# Designing a minibinder against a Rhizobium DUF2591 protein

The starting design is an 82-residue minibinder that lays a strand and a helix against its target, a DUF2591 domain-containing protein from Rhizobium.

Target sequence: MNIVDVIKDLNSANEGTRVLDEQLAQLLGWARRTKSLSDVSKGEKKAKEPWHSGDSPDPRKVPFYTSNLGHAFQFAEELCPRARLGSSWEDRRGSARINDDRYVQAATPQIALCIAALMTAMRGGLFSQPSS

Starting design: MERRRREARDSALERAQELIRELERAARRGDDDGSSEFLEALREAIEELKEEAPDAESVRLIFEKEDGRFRVYFRFRHRRRR

Predicted structure:
């Protein structure tokens, strides 16, 4: 998954979407639970695959990171623990800032906060890739 | 006319402040559905306040979280000289 492409999609979005939420969840280590061999032997039809956190085997609903303000703050806290988090609405536009970083603008406060968190986490090396 | 406009502005302000308290309370409880509901209502109330504040260029609604404390407030912004 390319974090830069996720940020680009967030910048282009006019509102939150479940696609964006799932992309953000994957960056946090969420994974789709695949159908097990025992599920197939039970004759289960193809069903919606539940998500789960990397730490829990139980299925979990992906938070509404890009449309729910509390979930956006949760996303930012997971990426940037103990950070000062700020977000705002003005003139139907969102803005966000983490600690003393540059302000980020987006369509909504939730989206702006998600972008800010990703950018701050990248600067901190959280999504570093091996040199190639 | 002025009296009615002032009463409408005061009513919108009271509503916005009540919604801020509800949002902060819901956020402290971890009530994600309540937080979303109150946030949408607050967004609408802030737009109403902007309409009732003819001297202001805009109204900014601010959300902050630090040390586990979540705060919500708003500020009026005035038009600047060019």
């Amino acid at each position: 998954m390319n974090i830069v492409d996720v940020i680009k999609d967030l910048n282009s979005a006019n509102e939150g979407t479940r696609v964006l939420d799932e992309q953000l969840a994957q960056l946090l280590g969420w994974a789709r639970r695949t159908k097990s061999l025992s599920d197939v032997s039970k004759g289960e039809k193809k069903a919606k695959e539940p998500w789960h956190s990397g730490d829990s085997p139980d299925p979990r609903k992906v938070p509404f990171y890009t449309s729910n303000l509390g979930h956006a703050f949760q996303f930012a806290e997971e990426l940037c623990p103990r950070a000062r988090l700020g977000s705002s609405w003005e003139d139907r536009r969102g803005s966000a800032r983490i600690n003393d970083d540059r302000y980020v603008q987006a369509a909504t406060p939730q989206i702006a906060l998600c972008i800010a968190a990703l950018m701050t986490a990248m600067r901190g090396g959280l999504f570093s890739q091996p040199s190639s | 006319m002025e009296r009615r406009r002032r009463e409408a502005r005061d009513s919108a302000l009271e509503r916005a402040q009540e919604l801020i308290r509800e949002l902060e309370r819901a956020a402290r409880r971890g009530d994600d559905d309540g937080s979303s509901e109150f946030l949408e209502a607050l967004r609408e109330a802030i737009e109403e306040l902007k309409e009732e504040a003819p001297d202001a260029e805009s109204v900014r609604l601010i959300f902050e979280k630090e040390d586990g404390r979540f705060r919500v407030y708003f500020r009026f912004r005035h038009r600047r000289r060019r």

The binder's first strand pairs with a target strand, with backbone hydrogen bonds from L61, F63 and K65 to the target's W89, S87 and L85, respectively. Binder F63 and F70 meet F73 on a neighbouring target helix. From the binder's second helix, D32 hydrogen-bonds to target N68 and H71, L39 touches L69 and W89, and R43 lies against W89. Salt bridges join binder R60 and R77 to target E90, and binder K65 to target E77.

All structures and effects on binding here come from computation, not experiment. Each mutant carries one swap in the binder and is compared with the working design, the best one so far.

## 1. F63M

Against the working design, here still the starting one, F63M is predicted to be worse. In the first strand, methionine keeps phenylalanine's contacts with target L69, F73, S87, S88 and P109, and its backbone bond to S87. No lost contact explains the drop, though a flexible chain may fill this spot less snugly than a flat ring.

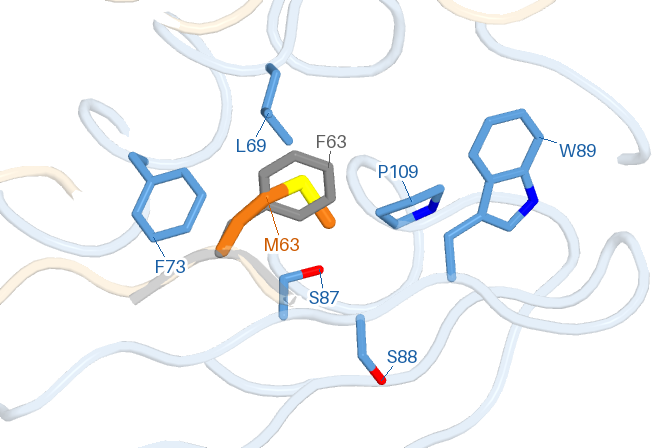
F63M, with the old side chain in gray, the new one in orange, and target L69, F73, S87, S88, W89 and P109 in blue. The close-ups each come from a single predicted structure, whose polar contacts are dashed; the text counts only contacts that most of the models share.

## 2. L61V

Predicted affinity after L61V turns out lower. This first-strand residue keeps its backbone pairing with target W89 but loses its side-chain contact with it, and binder F63 comes away from target S88. Valine, one carbon shorter, probably cannot reach the tryptophan ring.

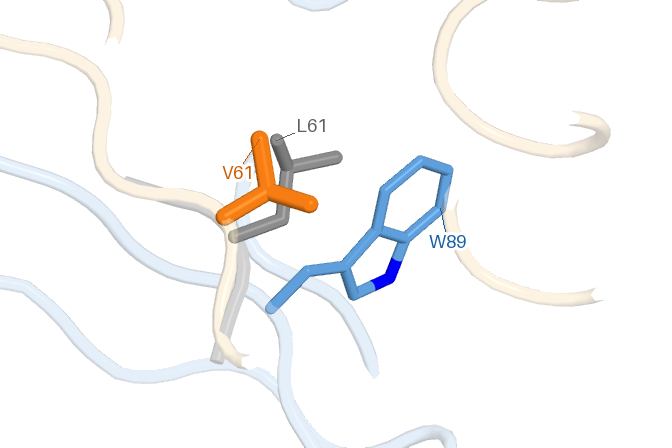
L61V beside target W89.

## 3. E57A

The E57A variant, set against the working design, is a weaker binder in the model. Neither glutamate nor alanine makes lasting contact with the target from this first-strand position, so the interface offers no explanation. The effect may arise within the binder itself.

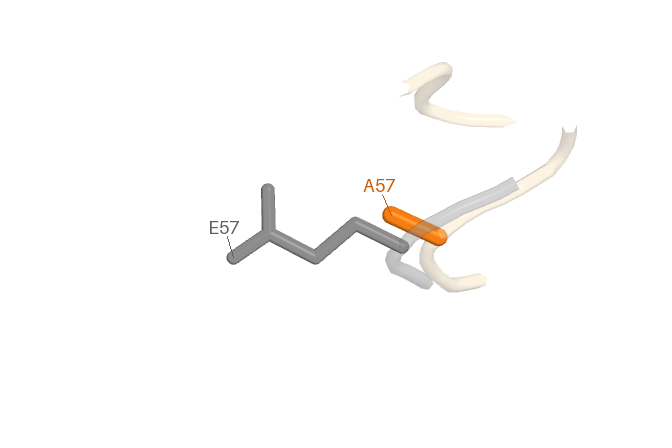
E57A, with no target residue near enough to show.

## 4. L39A

The prediction suggests that L39A binds less strongly than the working design. Leucine reaches from the second helix to both target L69 and W89, whereas alanine holds neither. The binder shifts, and its R43 and L61 side chains leave W89 as R15 arrives there. The leucine appears to help seat the helix over these two hydrophobic residues.

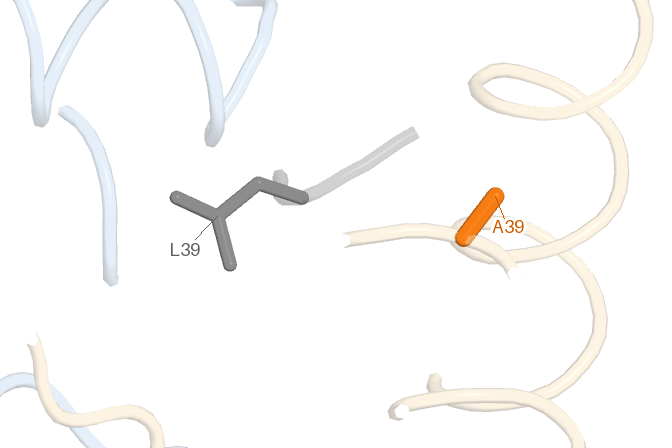
L39A, with the old binder overlaid on the new pose and no target residue in range.

## 5. R77Y

R77Y comes out worse than the working design in the calculation. Binder R77, in the second strand, forms a salt bridge with target E90, while the uncharged tyrosine finds no stable partner. A new bridge from binder R79 to target D91 apparently does not make up the loss.

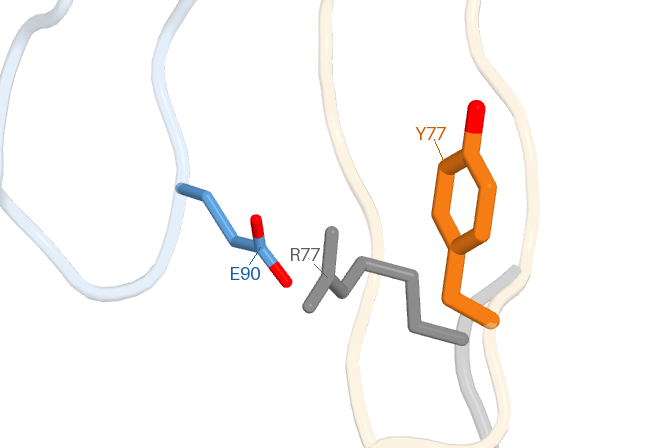
R77Y beside target E90.

## 6. V59R

With V59R, computed affinity falls. Valine in the first strand only grazes target W89 and E90, and arginine only grazes W89. The binder repositions, breaking the hydrogen bond from its S58 to target E90 and the contact of its R43 with W89, while R15 meets W89 and F38 meets target L69. A long, charged side chain may be hard to accommodate in the original arrangement.

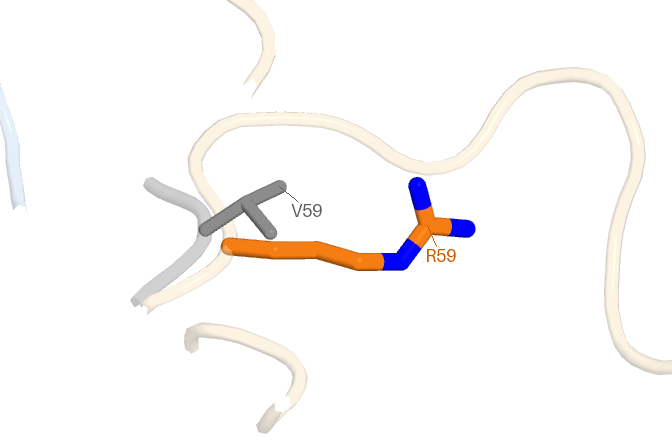
V59R, with no target residue close enough to appear.

## 7. E66M

Compared with the working design, E66M is a weaker predicted binder. Both side chains lie against target R84 from the first strand, but only glutamate complements its charge, which may matter even without a salt bridge. The binder also moves: its R43 leaves target W89, L19 comes in, and L23 and F38 reach target L69. Those extra hydrophobic contacts bring no net benefit.

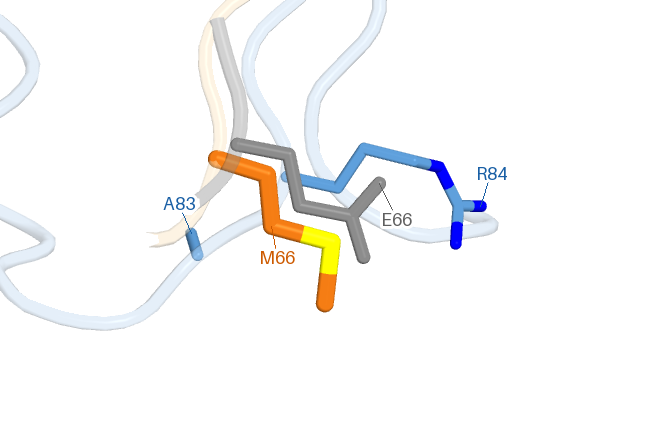
E66M beside target A83 and R84.

## 8. E47Y

In the model, E47Y seems to bind about as strongly as the working design. Glutamate on the second helix has no persistent target contact, and tyrosine merely brushes target W89, D91 and R92, probably too lightly to matter. The swap is not kept.

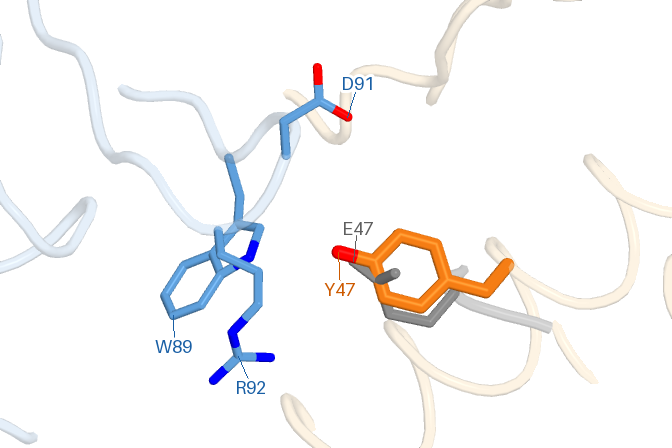
E47Y with target W89, D91 and R92.

## 9. V59K

V59K is predicted to be far worse than the working design. Lysine skims target W89, E90 and D91 without forming a salt bridge to either acid. The binder shifts with the same gains and losses as in V59R, including the broken bond from its S58 to target E90. Both results suggest that this strand position suits a compact, nonpolar residue, though the contacts do not show why lysine costs more.

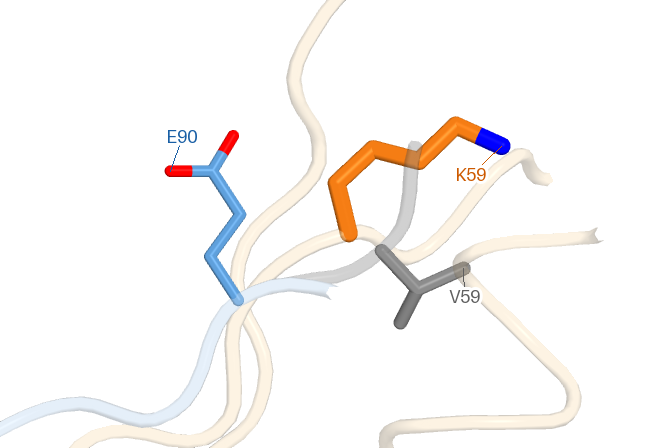
V59K beside target E90.

## 10. L39I

Modelled affinity following L39I is lower. Isoleucine is as large and as hydrophobic as leucine, yet it loses hold of target L69 and W89, just as alanine does. The binder shifts again, with R15 replacing R43 at W89. Shape seems to count here, since isoleucine branches closer to the backbone.

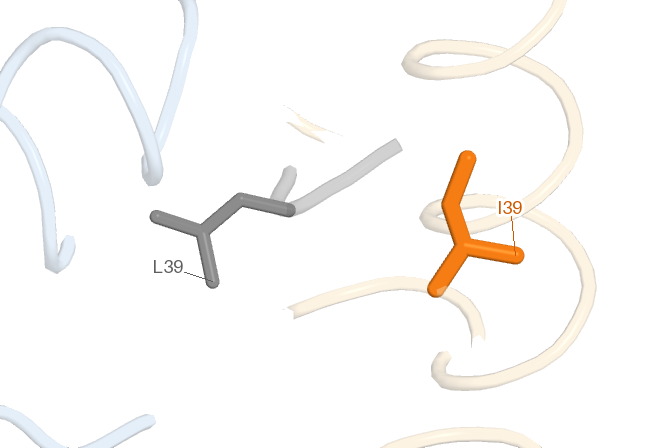
L39I, with the old binder superposed on the new pose and no target residue near enough to draw.

## 11. R60E

The R60E variant is expected to be a weaker binder than the working design. Glutamate still lies along target S88 and E90 from the first strand, and adds a hydrogen bond to S88. However, the salt bridge to E90 gives way to two neighbouring negative charges, the likely source of the penalty.

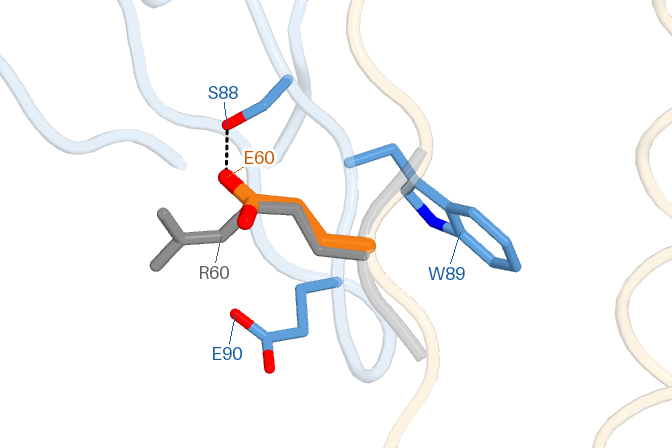
R60E with target S88, W89 and E90.

## 12. A27L

The calculation suggests that A27L binds more strongly than the working design. Alanine on the first helix makes no lasting target contact, while the longer leucine reaches target L69. Covering more of that hydrophobic side chain plausibly accounts for the gain, which comes even though binder L61 loosens its side-chain contact with target W89. This mutant becomes the working design.

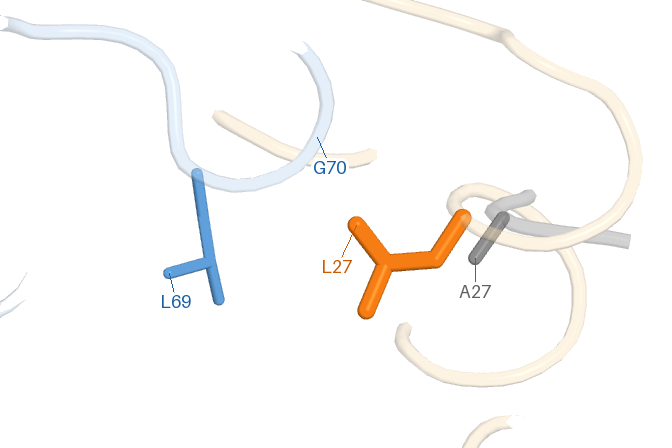
A27L beside target L69 and G70.

## 13. F70W

Against the new working design, F70W is computed to be equivalent. Either aromatic ring rests on target F73 from the second strand. Binder L61 regains its contact with target W89, while binder L39 leaves target L69 and the F63 side chain leaves target S87. The larger ring seems to fit without adding anything, and phenylalanine stays.

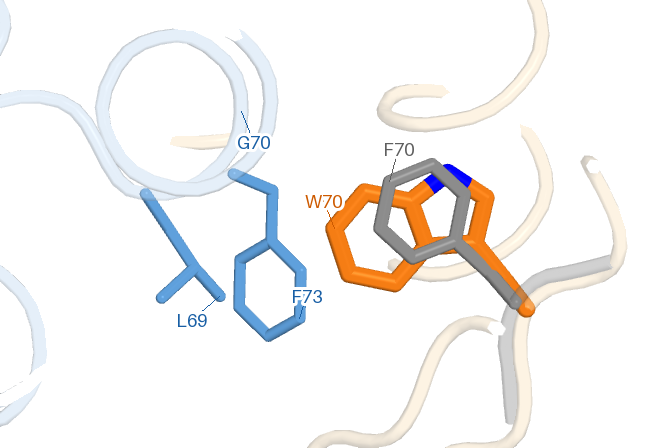
F70W with target L69, G70 and F73.

## 14. F63Q

Predicted affinity drops with F63Q. Glutamine preserves the backbone pairing with target S87, adds another hydrogen bond to it, and still touches L69 and F73. It gives up phenylalanine's close fit against S87, S88 and P109. A polar amide is probably a poor exchange for a ring in this largely hydrophobic spot.

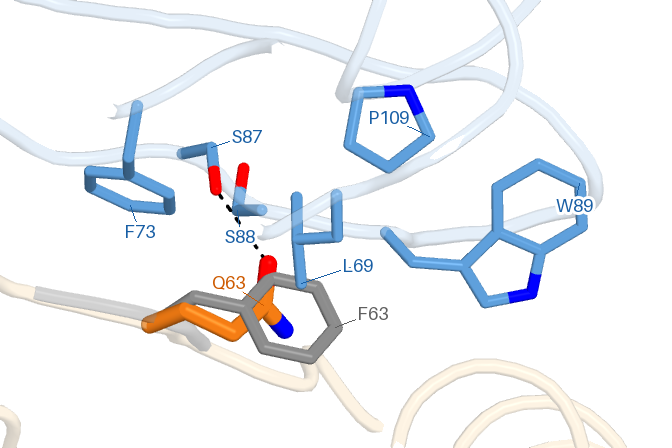
F63Q among target L69, F73, S87, S88, W89 and P109.

## 15. F63M

The F63M variant, now on the A27L background, is an equivalent binder in the prediction. Methionine keeps the contacts with target L69, F73, S88 and P109 and the backbone bond to S87, losing only the side-chain contact with S87. The same swap fares worse in mutant 1, so its cost appears to depend on context; perhaps binder L27 compensates by covering L69. Phenylalanine is retained.

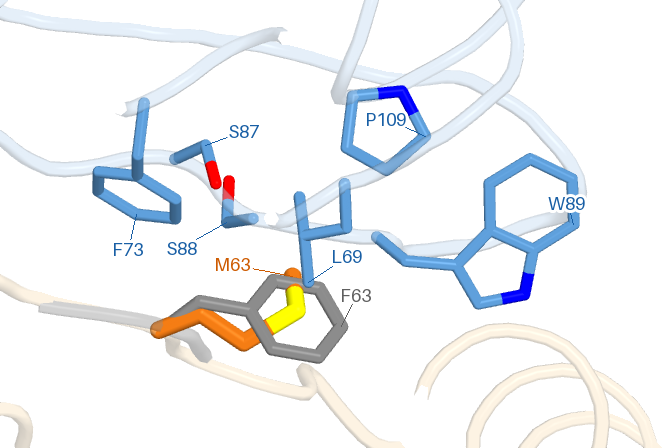
F63M among target L69, F73, S87, S88, W89 and P109.

## 16. E64S

E64S appears to bind about as well as the working design in the model. Glutamate and serine alike make only glancing contact with target F73, L85 and G86. Although the position lies within the paired strand, its side chain seems to contribute little, and the swap is left out.

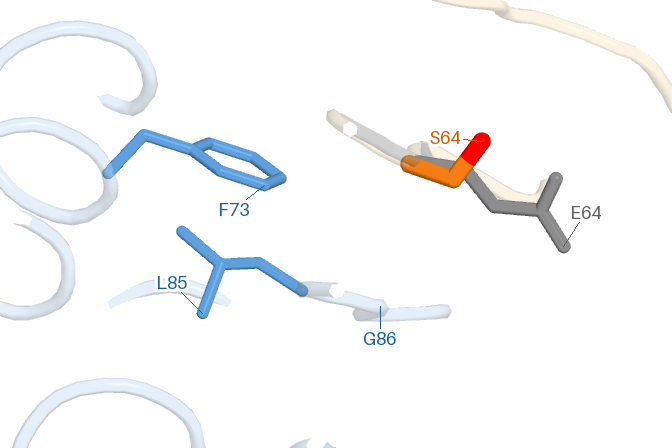
E64S with target F73, L85 and G86.

## 17. R43Q

R43Q is predicted to be better than the working design. Glutamine lies against target W89 from the second helix, as arginine does, and binder I46 and L61 now settle against that ring too. The shorter, neutral side chain may let them close in. Removing a positive charge could also help, since binder R43 is near target R92 in the starting design, though not consistently in the A27L design. The swap joins A27L in the working design.

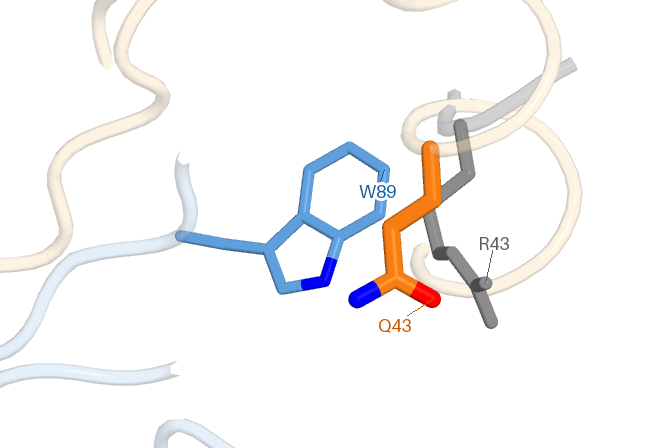
R43Q beside target W89.

## 18. L61V

Computed affinity after L61V, made alongside A27L and R43Q, is lower. As in mutant 2, valine keeps the backbone pairing with target W89 but loses the side-chain contact. Binder E47, which touches W89 in the working design, also comes away. Leucine's extra reach seems useful in both backgrounds, and it stays.

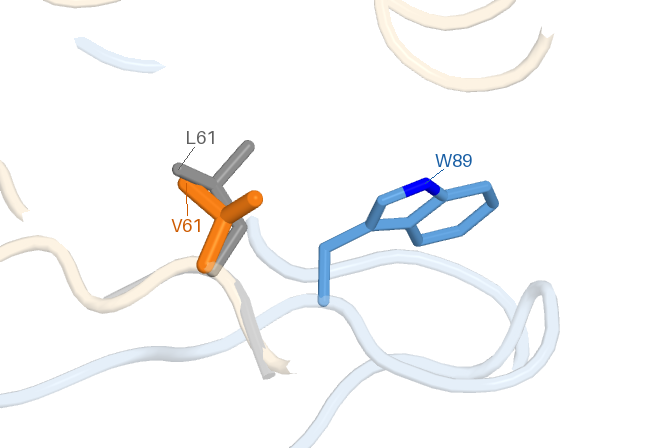
L61V next to target W89.

## The resulting design

The best design overall carries A27L and R43Q. It is predicted to bind far better than the starting design, and its interface is modelled with confidence.

Final design: MERRRREARDSALERAQELIRELERALRRGDDDGSSEFLEALQEAIEELKEEAPDAESVRLIFEKEDGRFRVYFRFRHRRRR

The strand pairing is intact, and binder Q43, I46, E47 and L61 surround target W89. The model also shows a hydrogen bond from binder S36 to target N68 and a salt bridge from binder K50 to target D91.

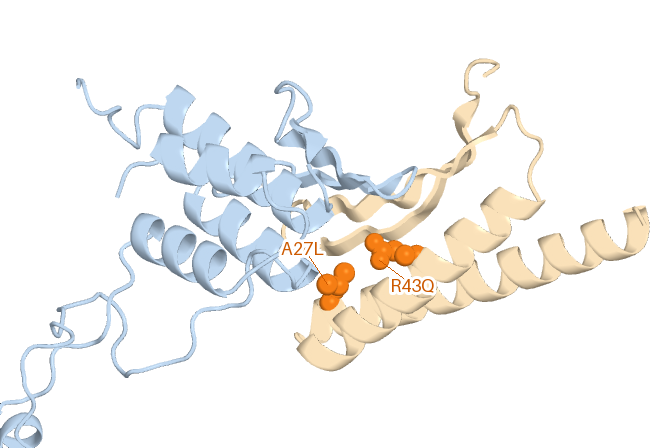
The whole final complex, with the target in pale blue, the binder in pale orange, and side chains that differ from the start as orange spheres.

## What this target wants from a binder

The predictions favor a strand paired with the target's L85 to W89, flanked by well-fitted hydrophobic side chains. Target L69 is best served by leucines at binder positions 27 and 39, and target W89 by leucine at 61 with glutamine rather than arginine at 43. Phenylalanine at 63 is the most dependable choice against target L69, F73 and P109, with methionine matching it in only one background. Either phenylalanine or tryptophan at 70 suits target F73.

Around this core, the models prefer complementary charge: arginines at binder 60 and 77 for target E90, and glutamate at 66 near target R84. The links from binder K65 to target E77 and from binder D32 to target N68 and H71 persist, though no swap tests them.

The computed results argue against alanine or isoleucine at binder 39, valine at 61, glutamine at 63, an acid at 60, and long basic side chains at 59. Alanine at 57 is also disfavored, for no visible reason. Swaps at 47 and 64 that only brush the target bring no predicted gain.